# Swapping side chains on a minibinder for a YCII-related protein

The starting design is a helical minibinder of 75 residues with no well-defined position on its target, a YCII-related domain-containing protein from Nostoc sphaeroides. Every structure here, and every gain, loss or tie, is computed rather than measured.

Target sequence, possibly one domain of the protein: MSQLFAVVVATVREYYDYKNAHPEHDLNQLAWFREQYEKGTLLCCGPFFPHDGTGLWVIQAENLEAAQAIVNSSPRVRDGMLADSARVVKWEVHIGRDRFESVNR

Starting binder: SKEEQEKIVKEIVDKVTSDPEEKKELAVALNKFIDESKNPEKAYEILREAADLGLAETLKSPEGLKQLLALANSS

Each mutant is built from and compared with the parent sequence, the best design so far. Residues belong to the binder unless marked as the target's.

## Ala50 to Met, Leu68 to Val

Ala50 sits in helix 3 and Leu68 in helix 5, neither with known contacts. Predicted binding is weaker. The mutant also lacks a reliable placement, so contacts cannot explain why.

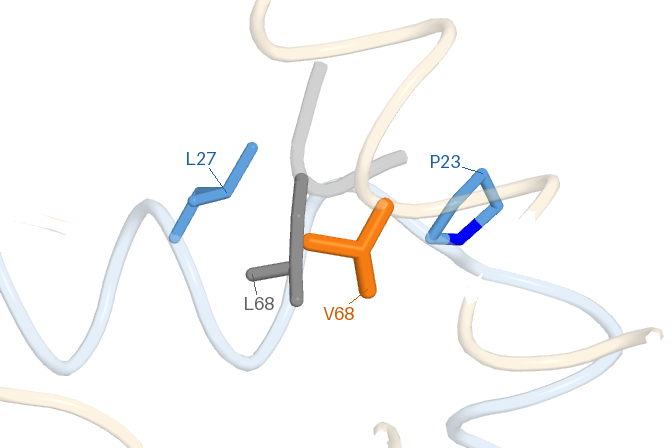
Leu68 to Val near target Pro23 and Leu27, with the old binder overlaid on the new pose (old side chain gray, new orange, target blue). Dashes in these pictures mark polar contacts in a single prediction; a bond that most other predictions lack is treated as absent in the text.

## Ile46 to Thr, Leu55 to Phe

Ile46 in helix 3 becomes polar, while Leu55 in the following loop becomes aromatic. Predicted affinity decreases. With the binding position still uncertain, neither swap can be singled out.

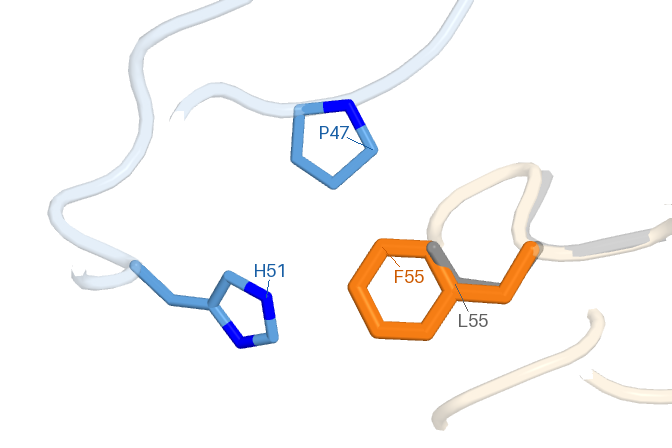
Leu55 to Phe near target Pro47 and His51, with the old binder overlaid on the new pose.

## Ile46 to Phe, Leu53 to Glu

Helix 3 trades two aliphatic side chains for a ring and a negative charge. The modelled interaction gets weaker, again without a dependable structure to interpret.

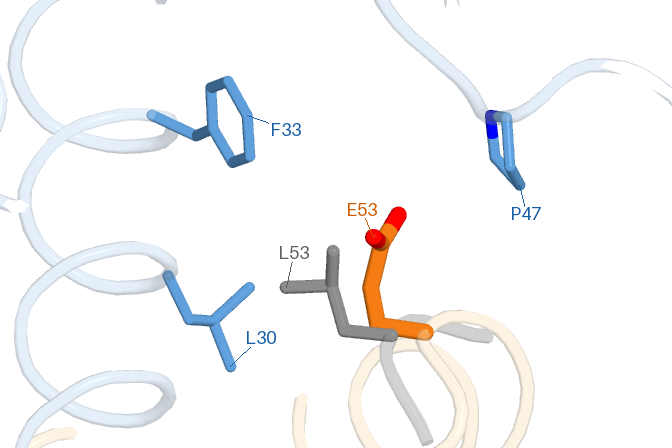
Leu53 to Glu with target Leu30, Phe33 and Pro47.

## Leu55 to Met

The loop's Leu55, with no established partners, changes alone. Predicted affinity increases, and Met55 enters the parent sequence.

The binder now has a defined position, with Met55 against target Asp26, Leu27 and Leu30. A flexible, unbranched side chain probably fits this helical surface better than leucine does.

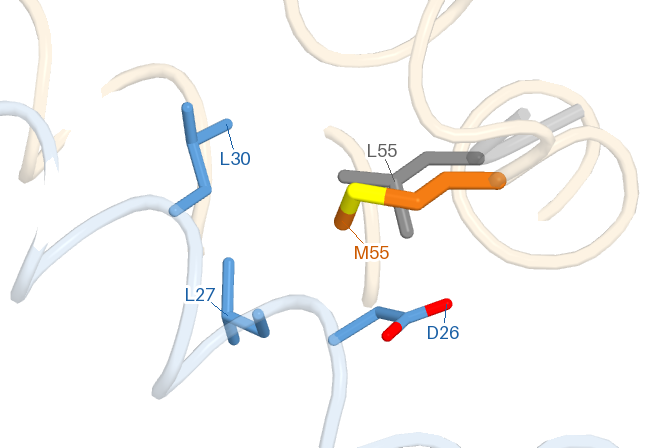
Leu55 to Met with target Asp26, Leu27 and Leu30.

## Glu45 to Met, Met55 to Ala

Glu45 in helix 3 forms a salt bridge with target Arg34, while Met55 covers target Asp26, Leu27 and Leu30. Replacing both makes predicted binding much weaker. The defined placement disappears, plausibly because methionine cannot pair charges and alanine is too short to cover the patch.

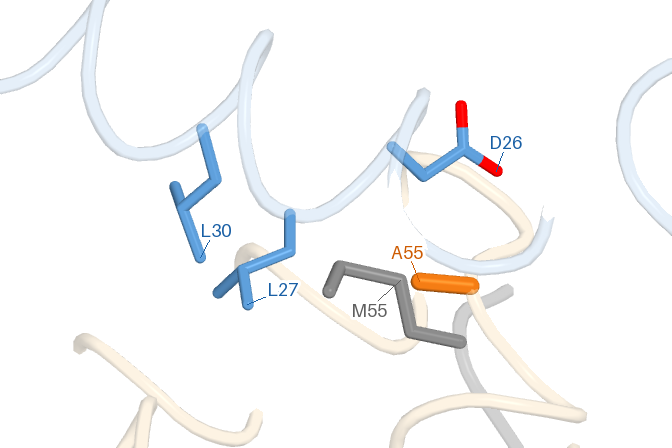
Met55 to Ala with target Asp26, Leu27 and Leu30.

## Glu45 to Trp, Ala50 to Val

Glu45 pairs with target Arg34, and Ala50 just grazes target Leu30. By the model, this mutant is far less likely to bind. It has no settled position, which could reflect the missing charge, the added bulk or both.

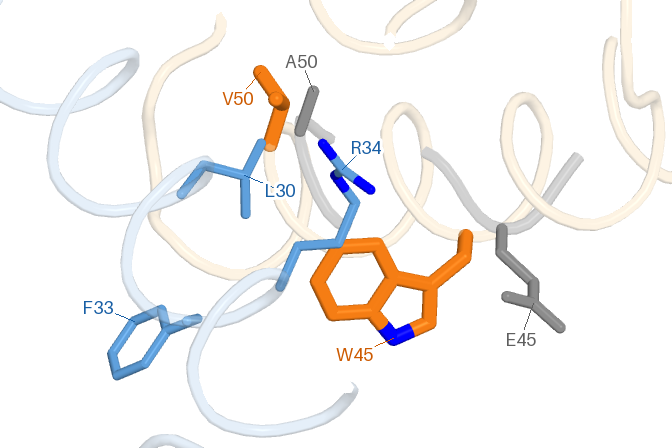
Glu45 to Trp and Ala50 to Val with target Leu30, Phe33 and Arg34.

## Glu45 to Leu, Leu68 to Met

These swaps replace an acidic partner of target Arg34 and a leucine resting on target Leu27. Predicted affinity is lower.

Leu45 only brushes target Arg34, Met68 skims target Leu27 and Leu30, and Glu49 loses its packing against target Leu30. The interface appears to loosen in several places.

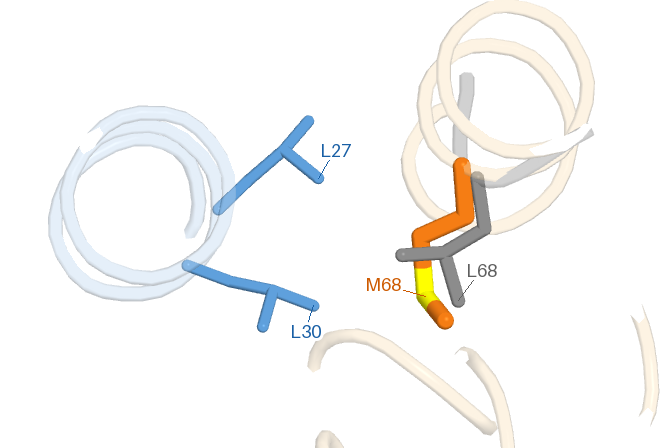
Leu68 to Met with target Leu27 and Leu30.

## Glu45 to Arg, Leu68 to Glu

The charge facing target Arg34 is reversed, and the leucine on target Leu27 becomes acidic. Predicted affinity decreases sharply, and the model cannot place the binder reliably. Repulsion between arginines and the cost of burying a charge against leucine are both plausible causes.

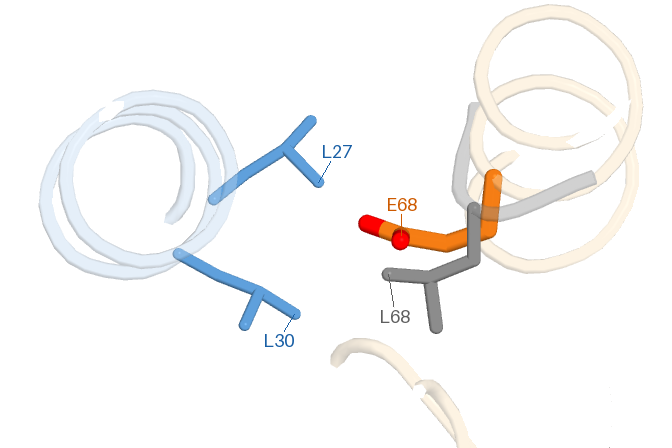
Leu68 to Glu near target Leu27 and Leu30, with the mutant overlaid on the earlier pose.

## Leu53 to Ile

Leu53 in helix 3 lies against target Leu30 and Phe33 and makes a backbone hydrogen bond to target Lys19. With isoleucine here, the modelled interaction gets much weaker, and no clear binding position remains.

These residues are isomers, so shape is the likely issue. Isoleucine branches next to the backbone, which suits helices less well and may spoil the fit.

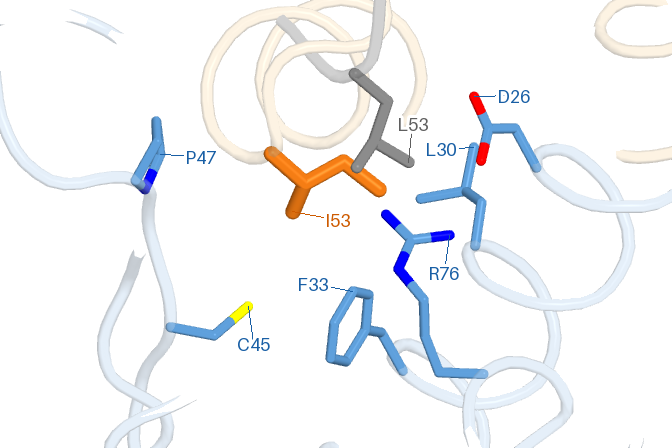
Leu53 to Ile with surrounding target residues, including Asp26, Leu30 and Phe33.

## Glu45 to Tyr, Glu49 to Tyr

Both helix 3 glutamates form salt bridges with target Arg34, and Glu49 also leans on that arginine and target Leu30. Predicted binding is far weaker. The placement becomes uncertain, probably because neutral rings cannot replace the charge pairing.

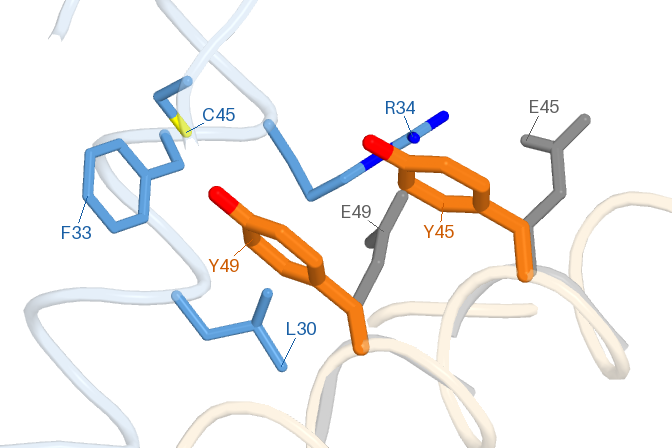
Glu45 to Tyr and Glu49 to Tyr near target Leu30, Phe33 and Arg34, overlaid on the earlier pose.

## Leu53 to Met, Ala72 to Val

Leu53 contacts target Leu30 and Phe33, whereas Ala72 in helix 5 has no consistent partner. Predicted affinity is higher, and both swaps carry forward.

Met53 keeps those contacts and the hydrogen bond to target Lys19, while adding target Asp26 and Gln29. Glu49 loses its packing against target Leu30 and Arg34. Val72 gains no lasting contact, so methionine's reach is the likelier explanation, though it is not tested alone.

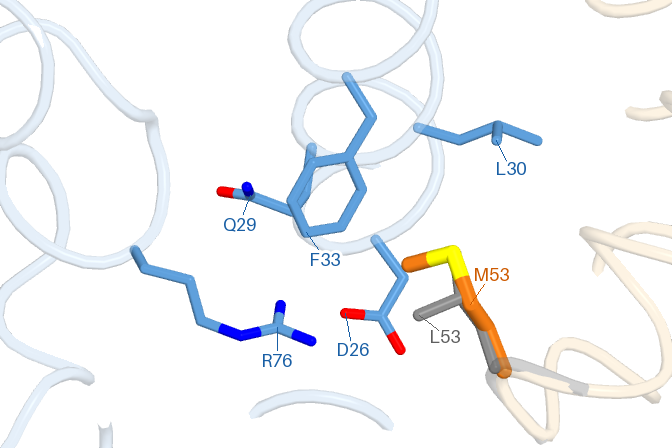
Leu53 to Met with target Asp26, Gln29, Leu30, Phe33 and Arg76.

## Met53 to Arg, Leu71 to Val

Met53 spans target Asp26, Gln29, Leu30 and Phe33, and Leu71 in helix 5 meets target Ala31. This mutant is much less likely to bind, by the model, and has no dependable placement. Arginine may suit the partly hydrophobic patch poorly, and valine may fall short of target Ala31.

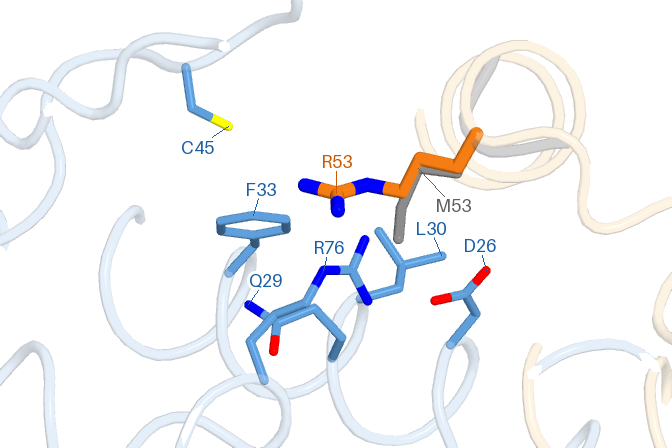
Met53 to Arg near target Asp26, Gln29, Leu30 and Phe33, overlaid on the earlier pose.

## Glu45 to Tyr, Thr58 to Phe

Glu45 bridges to target Arg34, while Thr58 in helix 4 lightly touches target Pro23 and Leu27. Predicted affinity decreases steeply.

Phe58 does pack against both residues, but Tyr45 only grazes target Arg34. Met55 also loses its packing with target Leu30, as does Leu68 with target Leu27. These losses apparently outweigh both the ring's contacts and Lys42 moving away from the like-charged target Arg34.

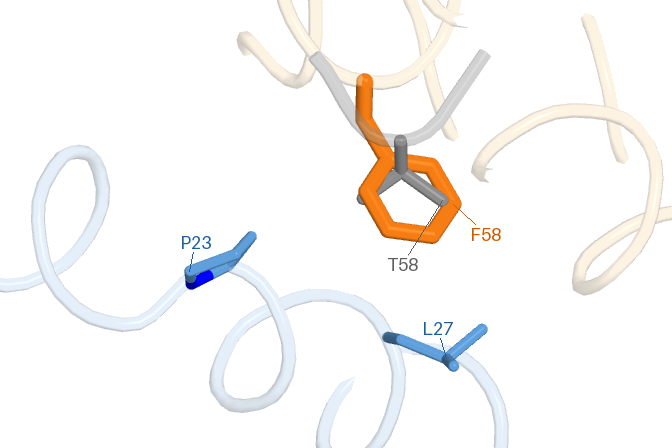
Thr58 to Phe with target Pro23 and Leu27.

## Phe33 to Val, Ile46 to Val

The binder's own Phe33, in helix 2, has no persistent target contact, and Ile46 skims target Leu30 and Arg34. The modelled interaction gets stronger, so both valines join the parent sequence.

Val46 nestles against target Arg34, and Lys42 no longer crowds that positive charge. Better packing and less repulsion may explain the gain, although Val33 could contribute from outside the interface.

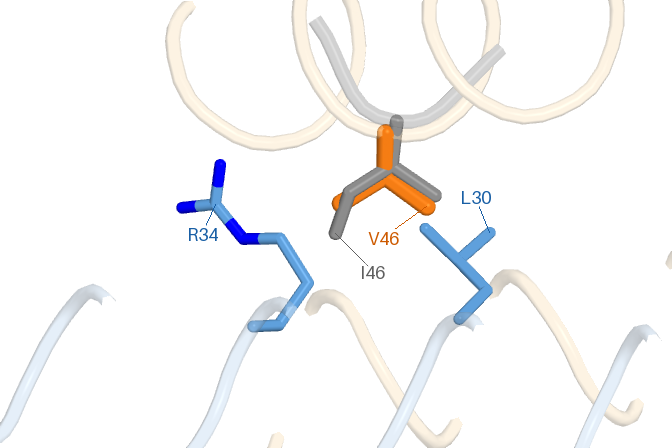
Ile46 to Val with target Leu30 and Arg34.

## Gln5 to Asp, Glu57 to Lys

Neither Gln5 in helix 1 nor Glu57 in helix 4 regularly touches the target. Predicted binding is stronger, and both swaps are kept.

Lys57 donates a hydrogen bond to the backbone of target Asn20, while Asp5 stays off the interface. That bond is a plausible cause, but the paired swaps leave the credit uncertain.

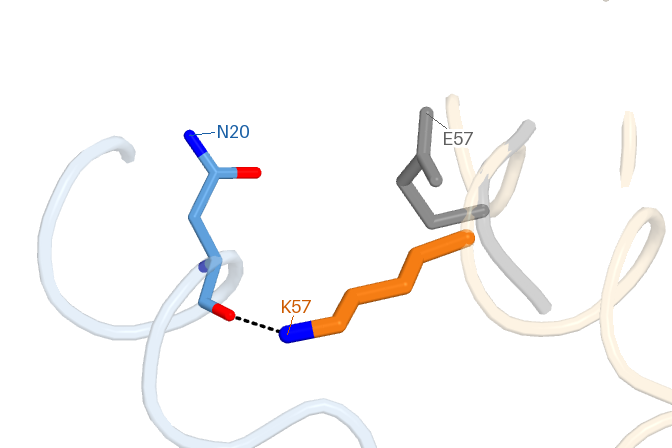
Glu57 to Lys with target Asn20.

## Val46 to Ile, Met53 to Arg

Val46 rests on target Arg34, and Met53 covers the patch around target Leu30 and Phe33. Predicted affinity is far lower, and the binder loses its defined position. Both Arg53 mutants fare this way, casting suspicion on the arginine, though each carries a second swap.

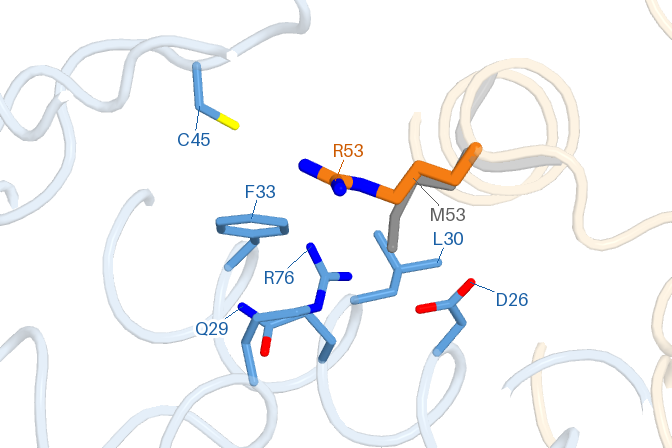
Met53 to Arg overlaid on the earlier pose, beside target Asp26, Gln29, Leu30 and Phe33.

## Leu71 to Ile

Leu71 now touches target Leu30 and Ala31. Predicted affinity is essentially unchanged by the swap, and the parent sequence keeps leucine.

Ile71 contacts target Ala31 and Arg34, and Lys42 gains packing against that arginine. The exchanged contacts seem to balance out.

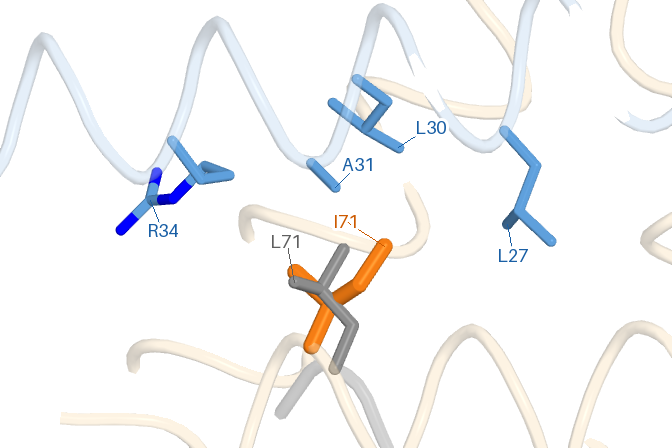
Leu71 to Ile with target Leu27, Leu30, Ala31 and Arg34.

## The resulting design

The best design overall carries Gln5 to Asp, Phe33 to Val, Ile46 to Val, Leu53 to Met, Leu55 to Met, Glu57 to Lys and Ala72 to Val. Its predicted binding is far stronger than the starting design's, and its interface is modelled with confidence.

Final binder: SKEEDEKIVKEIVDKVTSDPEEKKELAVALNKVIDESKNPEKAYEVLREAADMGMAKTLKSPEGLKQLLALVNSS

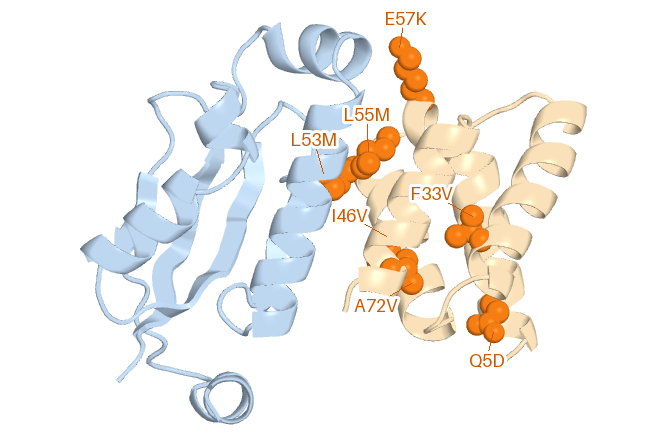
The final complex, with the target pale blue, the binder pale orange and side chains that differ from the start as orange spheres.

## What this target wants

The predictions favor flexible hydrophobic side chains on the helical surface around target Leu27, Leu30 and Phe33. Met53 and Met55 fill that role, supported by Gln67 and Leu68 on target Leu27. Position 71 accepts leucine or isoleucine against target Ala31.

They also favor acids at positions 45 and 49 to pair with target Arg34, with a compact valine at 46 alongside. Lys42 adds a salt bridge to target Glu38, and Lys57 reaches the backbone of target Asn20.

The clearest swap to avoid is isoleucine at 53. On the less direct evidence of paired swaps, the predictions also disfavor replacing Glu45 or Leu68, putting a charge at 53, and using alanine or phenylalanine at 55.